Much of this site on a DnaJ domain-containing protein from a Chloroflexota bacterium is helical and rich in arginine, with acidic and nonpolar side chains scattered between. A binder has to complement that mixture while paying the cost of stripping water from charged groups. Every structure and binding effect described here comes from computation, and none from measurement.

Target sequence: MLDAYDPNELLGIASGASEDEIRKAFRRKAKVVHPDVSNAPDAAEQFTRLKAAHDLLIERLSNPLAPTPEDLYRPAREVSEEEQELILQSHRRRREAEQRRRSRRRAAVKGNARRAQRENDRIRAEMARRRAAYEAQQREQDTGGEWDS

Starting sequence of the 70-residue minibinder: SDDSDEENEELAELARELYEELRAENTEESTEEFMEIIMAIFASFDDINDDLNDLLFELLDEFEEALEER

Backbone model:
Amino acid sequence: MLDAYDPNELLGIASGASEDEIRKAFRRKAKVVHPDVSNAPDAAEQFTRLKAAHDLLIERLSNPLAPTPEDLYRPAREVSEEEQELILQSHRRRREAEQRRRSRRRAAVKGNARRAQRENDRIRAEMARRRAAYEAQQREQDTGGEWDS
Amino acid sequence: SDDSDEENEELAELARELYEELRAENTEESTEEFMEIIMAIFASFDDINDDLNDLLFELLDEFEEALEER
Repeated sequence: MLDAYDPNELLGIASGASEDEIRKAFRRKAKVVHPDVSNAPDAAEQFTRLKAAHDLLIERLSNPLAPTPEDLYRPAREVSEEEQELILQSHRRRREAEQRRRSRRRAAVKGNARRAQRENDRIRAEMARRRAAYEAQQREQDTGGEWDS
Repeated sequence: SDDSDEENEELAELARELYEELRAENTEESTEEFMEIIMAIFASFDDINDDLNDLLFELLDEFEEALEER
């Protein structure tokens, strides 16, 4: 199997990066892989590899009880009981911050449905233009000169 | 800012709607279009928050799983 790419190297981040750093690194890399910015013929495949690296690293952070090599040895840690409590508080704070973002998101949707409609219309219009151009191209090929009035 | 969070929520709803439409077409072309749309969202919007990021990934996962079941 030749799928053994280091996800940290693929995202260009250090080992042990935070969830925020992993997500920001993915977004930074995703901008460079886009076919409008890159001439790489495998842009979609590169994007998929970036996503897989992101997902792997996030999963490891989401399971804080997952052992690292250092945790398996259980070395004498210099982490005091107060430091351990601060670590637990940081995990709780992160969870509470996520809940607050979800609550603010719901309030924002209620406050600006017009912006959502504008973005939806923009994306749908682009899709419609691409389909119409494709169909017009096919119609010219199919009916070229057969039925002139 | 709060404006970017609101925009992210609106993009999430749009992404779900586009997913359903392209999934219903169920063609290789519609699959490529959905991937290109997701890539364009990541390329075009600087303030993608974690909730939108996770949703776009879930939709991509579901789309790819449906293709493998064909």

The starting design, which has no reliably modelled placement on the target, is the first incumbent. Each candidate is made from the incumbent, the best design so far, and compared with it. Numbered "positions" always belong to the binder.

## Candidate 1

What follows from L to E at position 18 and E to H at 25, both in helix 1, with F to L at 42 in helix 2?

Result: The candidate scores below the starting design, which stays. Neither has a dependable pose, so contacts cannot explain the difference.

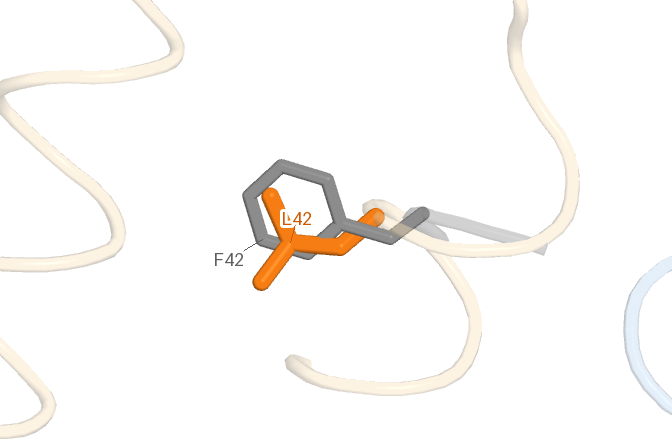
F to L at position 42 is shown with no target residue near enough to draw; close-ups colour old side chains gray, new ones orange and target residues blue. Here and below, any dashes link polar atoms that lie close in one sampled model; the text counts only contacts that most of the models share.

## Candidate 2

How does E to Y at position 36, in helix 2, fare?

Result: This candidate is expected to be a stronger binder and becomes the incumbent. A credible pose emerges, with the tyrosine against target A44, V109 and A116. An aromatic ring plausibly suits these small nonpolar residues better than a carboxylate, which is costly to bury.

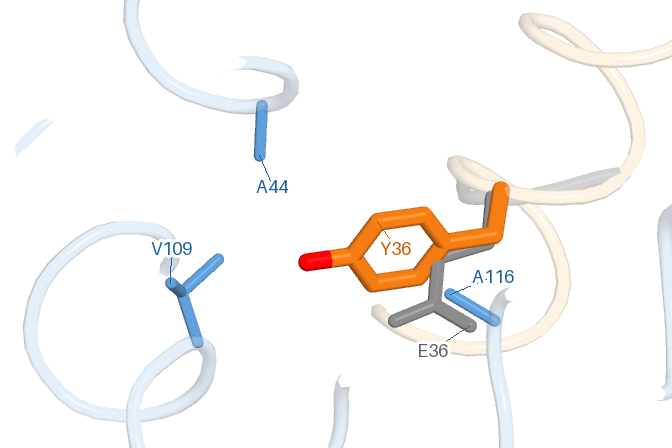
E to Y at position 36, with target A44, V109 and A116.

## Candidate 3

What does N to Q at position 53, in helix 3, do?

Result: The modelled interface improves greatly, and the substitution is kept. Asparagine hydrogen-bonds to target R27. Glutamine retains that bond, packs against R27 and also bonds to target H54, probably thanks to its extra methylene.

Other contacts rearrange too. Binder E13, L14 and M39 engage target R130, E126 and H34 respectively, while binder E32, D50 and E64 lose contacts with target A108, R23 and R105.

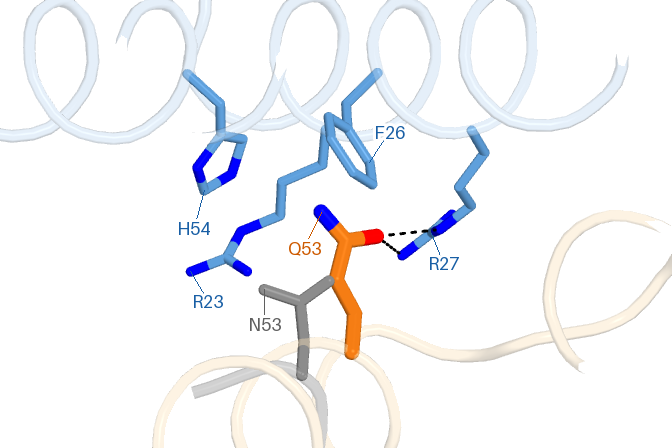
N to Q at position 53, with target R23, F26, R27 and H54.

## Candidate 4

What happens with E to Y at position 7 and E to W at 13 in helix 1, plus D to W at 54 in helix 3?

Result: The candidate scores far below the incumbent and is dropped. Binder E7 only grazes target M127 and R131, but binder E13 and D54 form salt bridges with target R130 and R23. Tryptophan cannot supply that charge, which may be why no reliable pose remains.

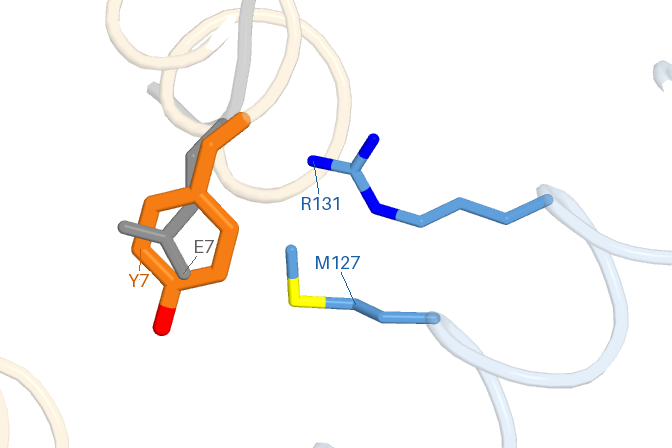
E to Y at position 7, with target M127 and R131.

## Candidate 5

What of M to R at position 35 in helix 2, with F to V at 57 and D to P at 61 in helix 3?

Result: Predicted binding diminishes sharply, and the placement becomes uncertain. In the incumbent, binder M35 rests on target A44 and F47, binder F57 on target F26, K51 and H54, and binder D61 pairs with target K51 despite nearby target D55. Burying charge, shrinking a side chain or straining a helix with proline could each be responsible.

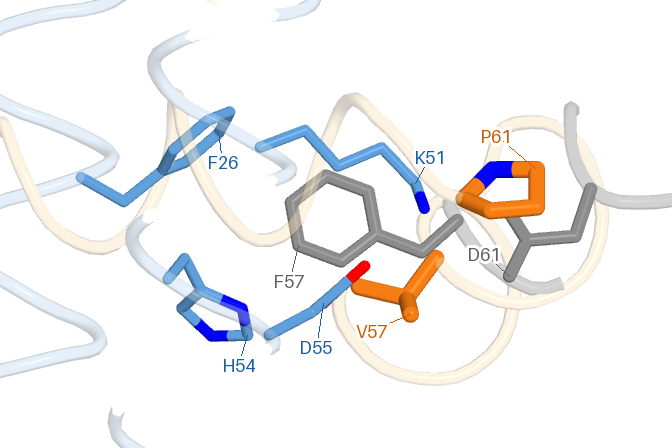
F to V at position 57 and D to P at 61, with target F26, K51, H54 and D55.

## Candidate 6

How do F to W at position 42 and S to E at 44 in helix 2 combine with F to L at 45 in the following loop?

Result: The candidate is much inferior by the score and lacks a trustworthy pose. Binder F42 ordinarily fits against target F26, R27, A30 and F47, binder S44 hydrogen-bonds to target N120, and binder F45 covers target I123 and M127. The new shapes may fit poorly, but their effects cannot be separated.

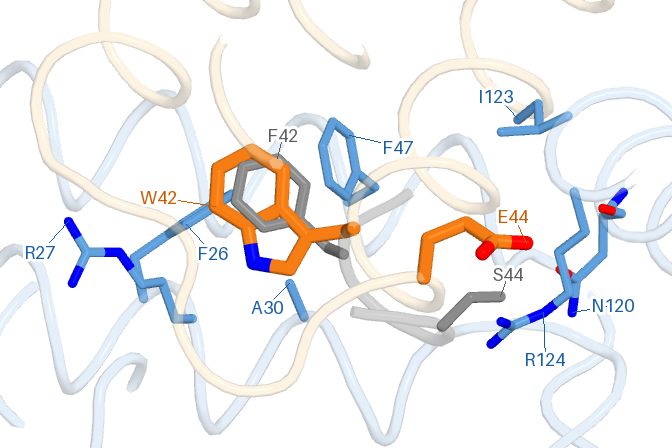
F to W at position 42 and S to E at 44, with target residues including F26, F47 and N120.

## Candidate 7

What does L to E at position 18 do alone?

Result: The modelled interface deteriorates greatly. The leucine just brushes target R122, and the glutamate finds no lasting partner. Binder L14 also loses target E126, and binder E21 its salt bridge to target R122, suggesting that this stretch of helix 1 sits less well.

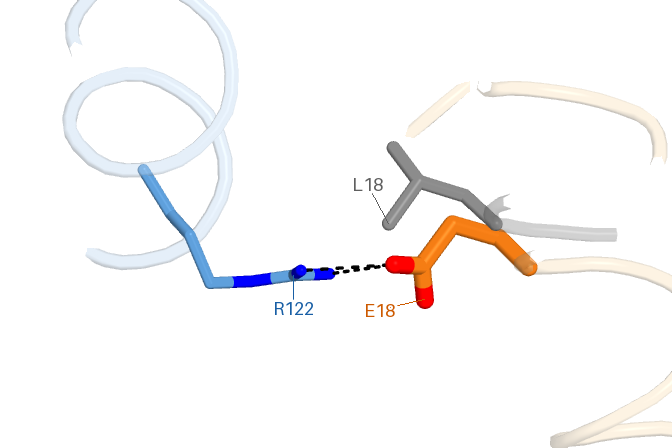
L to E at position 18, with target R122.

## Candidate 8

And E to I at position 32, in helix 2?

Result: This is expected to be a far weaker binder, so the incumbent stands. The glutamate has no persistent target contact, yet replacing it leaves the pose in doubt. The contacts do not explain this.

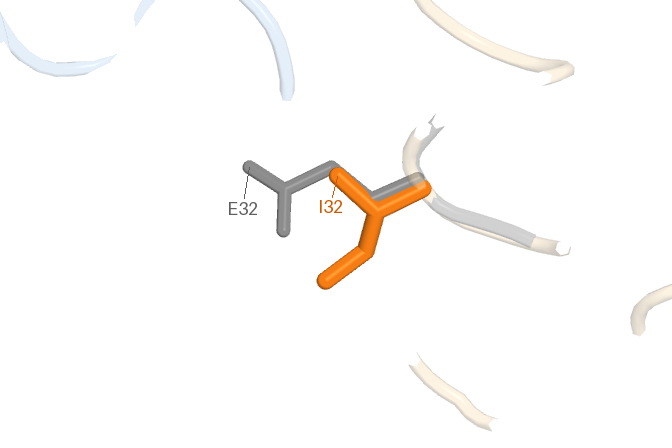
E to I at position 32, with no target residue near enough to draw.

## Candidate 9

What if L to E at position 18 and E to I at 32 are joined by A to K at 40, in helix 2?

Result: The candidate is superior by the score, and all three substitutions carry forward. Binder E18 now forms a salt bridge with target R122, though close to target E119, and binder I32 packs against target R105, A108 and V109. Where alanine touches only target N120, binder K40 also reaches target H34 and R124 and pairs with target D36, despite sharing the charge of R124.

Binder E10 gains target R130 and binder E64 regains target R105, while binder S44 loses its bond to target N120. Two substitutions that are harmful singly thus belong to a favorable set. The lysine may settle a pose that accommodates them, but it is never tested alone.

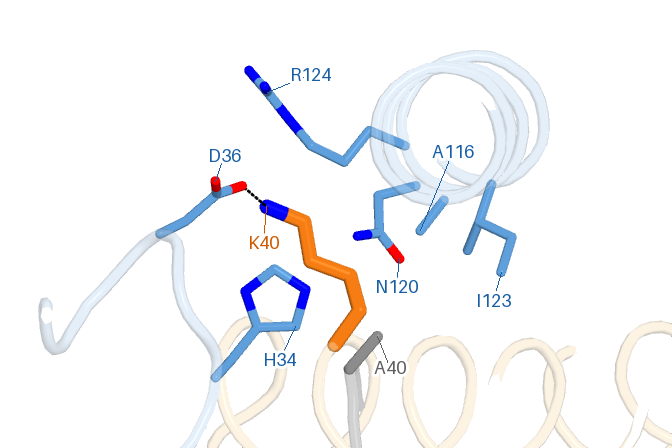
A to K at position 40, with target residues including H34, D36, N120 and R124.

## Candidate 10

What comes of E to K at position 33 and A to G at 43 in helix 2, with D to E at 50 in helix 3?

Result: The candidate scores far below the new incumbent, with no dependable placement. Binder E33 and D50 normally pair with target R115 and R27, and the backbone of binder A43 bonds to target K31. Lysine could repel R115, glycine could loosen the helix, and the longer acid could sit differently.

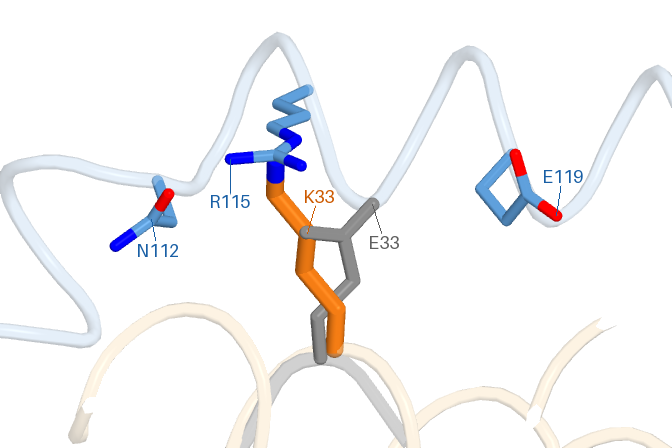
E to K at position 33, with target N112, R115 and E119.

## Candidate 11

Consider I to K at position 37 in helix 2, with I to E at 48 and N to T at 49 in the loop before helix 3. What is the effect?

Result: The set is predicted to diminish binding greatly, leaving the pose unresolved. Binder I37 lies against target E119 and I123, binder I48 bonds through its backbone to target R27, and binder N49 skims the same arginine. Charging two nonpolar positions may disturb packing or the binder's fold.

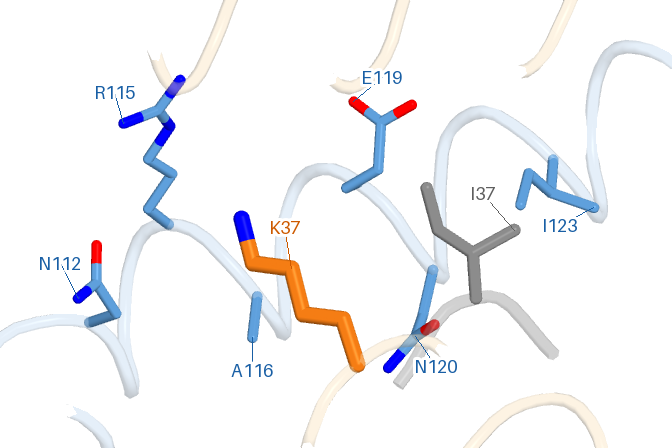
I to K at position 37, with target residues including E119 and I123.

## Candidate 12

How does F to Y at position 42 compare?

Result: The candidate scores about level with the incumbent, and phenylalanine stays. Tyrosine preserves the packing on target F26, R27 and A30 and the backbone bond to target K31, but loses target F47. Binder E68 gains target R101 as binder E10 loses target R130. The added hydroxyl seems tolerated without benefit.

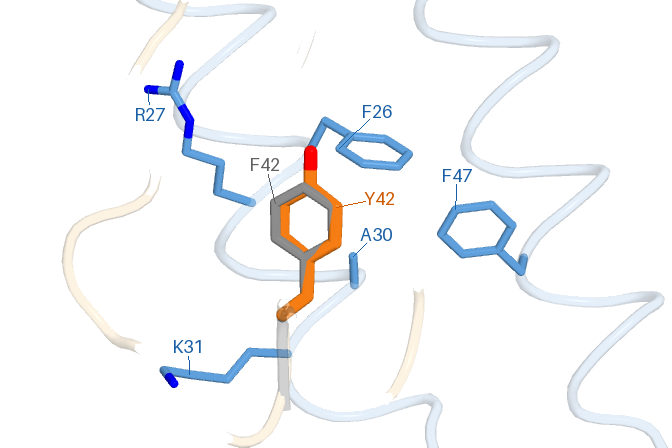
F to Y at position 42, with target F26, R27, A30, K31 and F47.

## Candidate 13

What about L to E at position 14, in helix 1?

Result: A much weaker binder is expected, and no convincing pose survives. The leucine nestles against target I123, E126 and M127. Glutamate would put a charge on a largely nonpolar patch beside another acid, a likely double penalty.

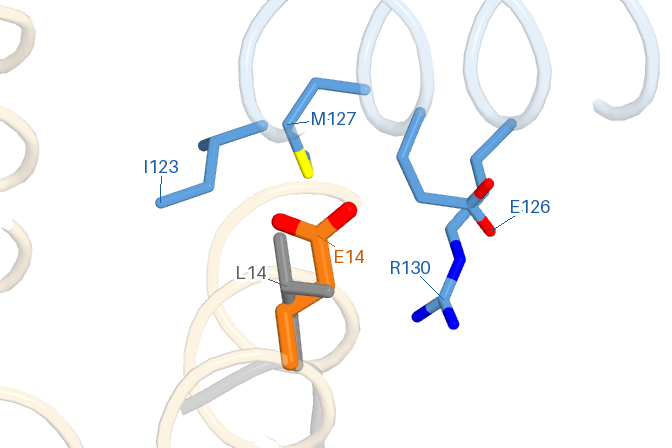
L to E at position 14, with target I123, E126, M127 and R130.

## Candidate 14

What does E to P at position 28, early in helix 2, bring?

Result: The candidate is far inferior by the score, and its placement is unreliable. The glutamate's faint contact with target R105 hardly accounts for that. Proline may instead alter the local backbone.

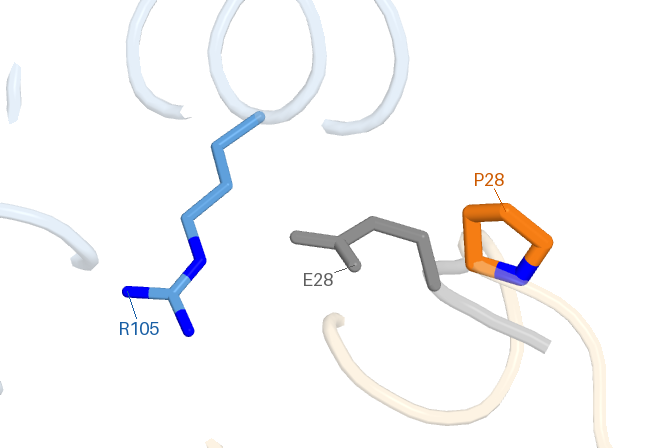
E to P at position 28, with target R105.

## Candidate 15

What follows from E to D at position 7, E to K at 33 and Y to E at 36?

Result: The modelled interface deteriorates and the binder shifts. None of the new side chains holds a steady contact. Gone are the salt bridges from position 7 to target R131 and from 33 to target R115, along with the tyrosine's packing on target P35, V109 and A116. Binder E6, E17 and I32 also lose contacts. This agrees with the earlier benefit of tyrosine, without isolating it.

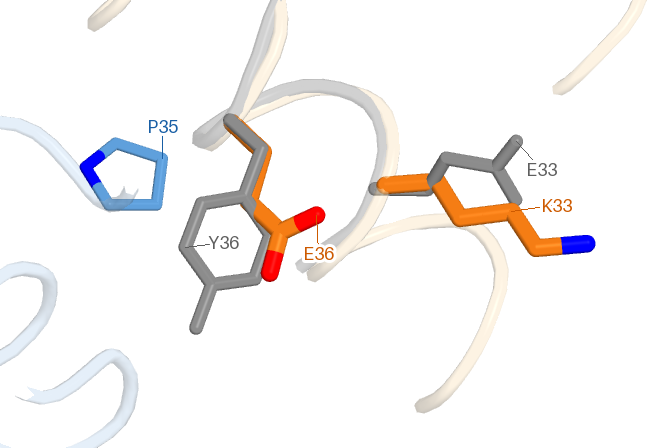
Y to E at position 36 and E to K at 33, with target P35.

## Candidate 16

How does the design respond to L to I at position 11, I to L at 38 and D to L at 50, one in each helix?

Result: It scores far below the incumbent and cannot be placed with confidence. Binder L11 and I38 touch target M127 and F47, where altered branching could matter. Leucine at 50 removes a like charge near target D20, but also forfeits the salt bridge to target R27, perhaps the greater cost.

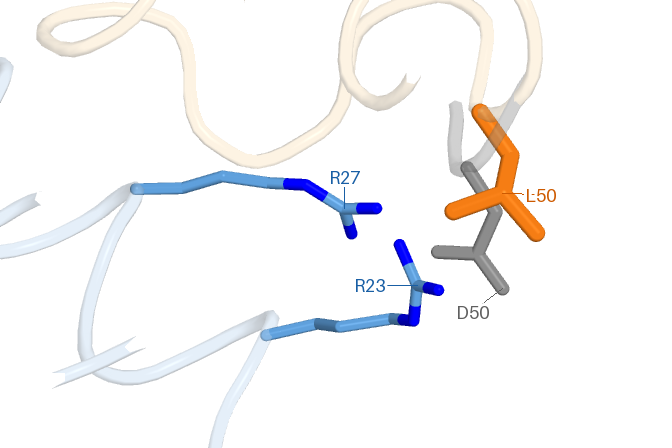
D to L at position 50, with target R23 and R27.

## Candidate 17

What about E to F at position 7, E to K at 33 and L to Y at 60, in helix 3?

Result: Binding is predicted to diminish steeply, with no secure pose. The first two substitutions remove acids paired with target R131 and R115, and the third enlarges a side chain resting on target K51. Every candidate with lysine at 33 loses ground, though always alongside other substitutions.

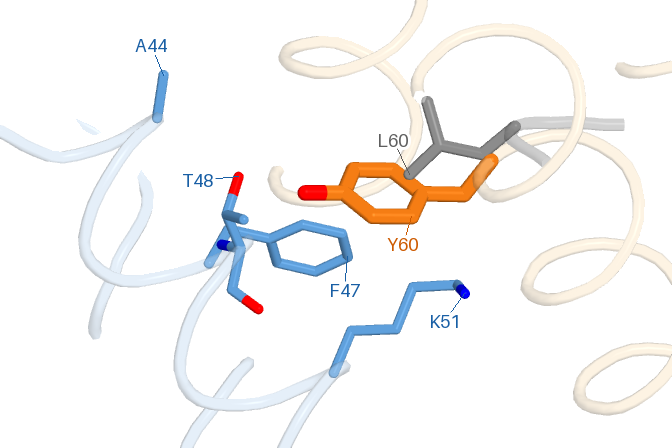
L to Y at position 60, with target A44, F47, T48 and K51.

## Candidate 18

What do F to Y at position 45, I to M at 48 and D to E at 54 do together?

Result: The candidate is greatly inferior by the score, and its pose is doubtful. In the incumbent these positions pack on target M127, bond through the backbone to target R27 and pair with target R23, respectively. The contacts do not reveal why such conservative substitutions cost so much.

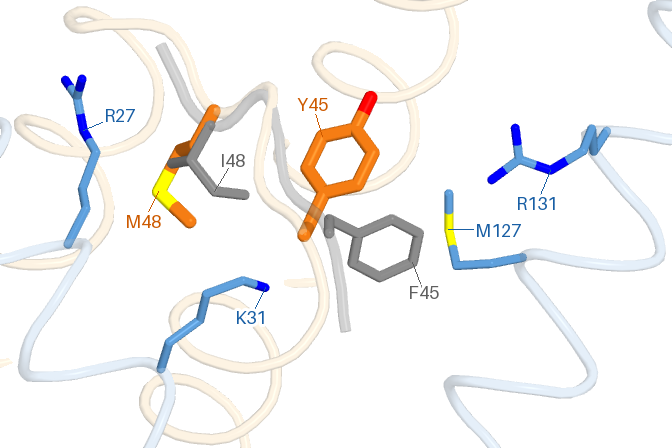
F to Y at position 45 and I to M at 48, with target R27, K31, M127 and R131.

## What the predictions favor

The best design is candidate 9, which scores far above the start and has a confidently modelled interface. It carries L to E at position 18, E to I at 32, E to Y at 36, A to K at 40 and N to Q at 53.

Final sequence: SDDSDEENEELAELAREEYEELRAENTEESTIEFMYIIMKIFASFDDINDDLQDLLFELLDEFEEALEER

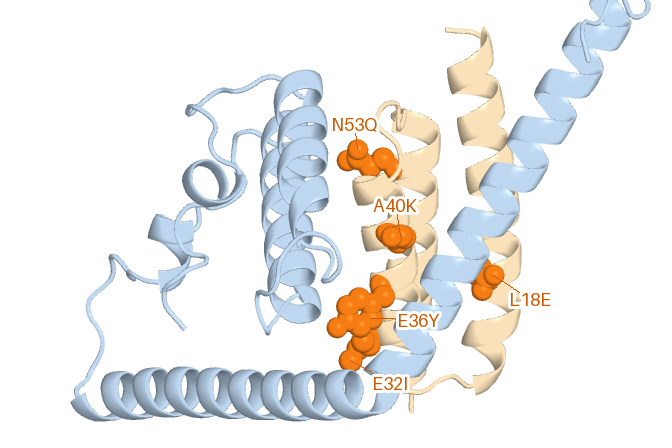
The final complex, with the target pale blue, the binder pale orange and side chains that differ from the start as orange spheres.

The clearest preferences come from single substitutions: tyrosine at position 36 for the nonpolar patch around target V109 and A116, glutamine at 53 to span target R27 and H54, and leucine at 14 against target I123 and M127. At 42, phenylalanine and tyrosine serve about equally beside target F26. Glutamate at 18, isoleucine at 32 and lysine at 40 are supported only as a set.

Combined substitutions suggest, less firmly, keeping nonpolar side chains at positions 11, 35, 37, 38, 45 and 57, and acids at 7, 13, 33, 50, 54 and 61 to meet target R131, R130, R115, R27, R23 and K51 respectively. The predictions disfavor charge on the nonpolar patches, loss of those salt bridges and proline at 28, and they caution against assuming that a conservative substitution is harmless.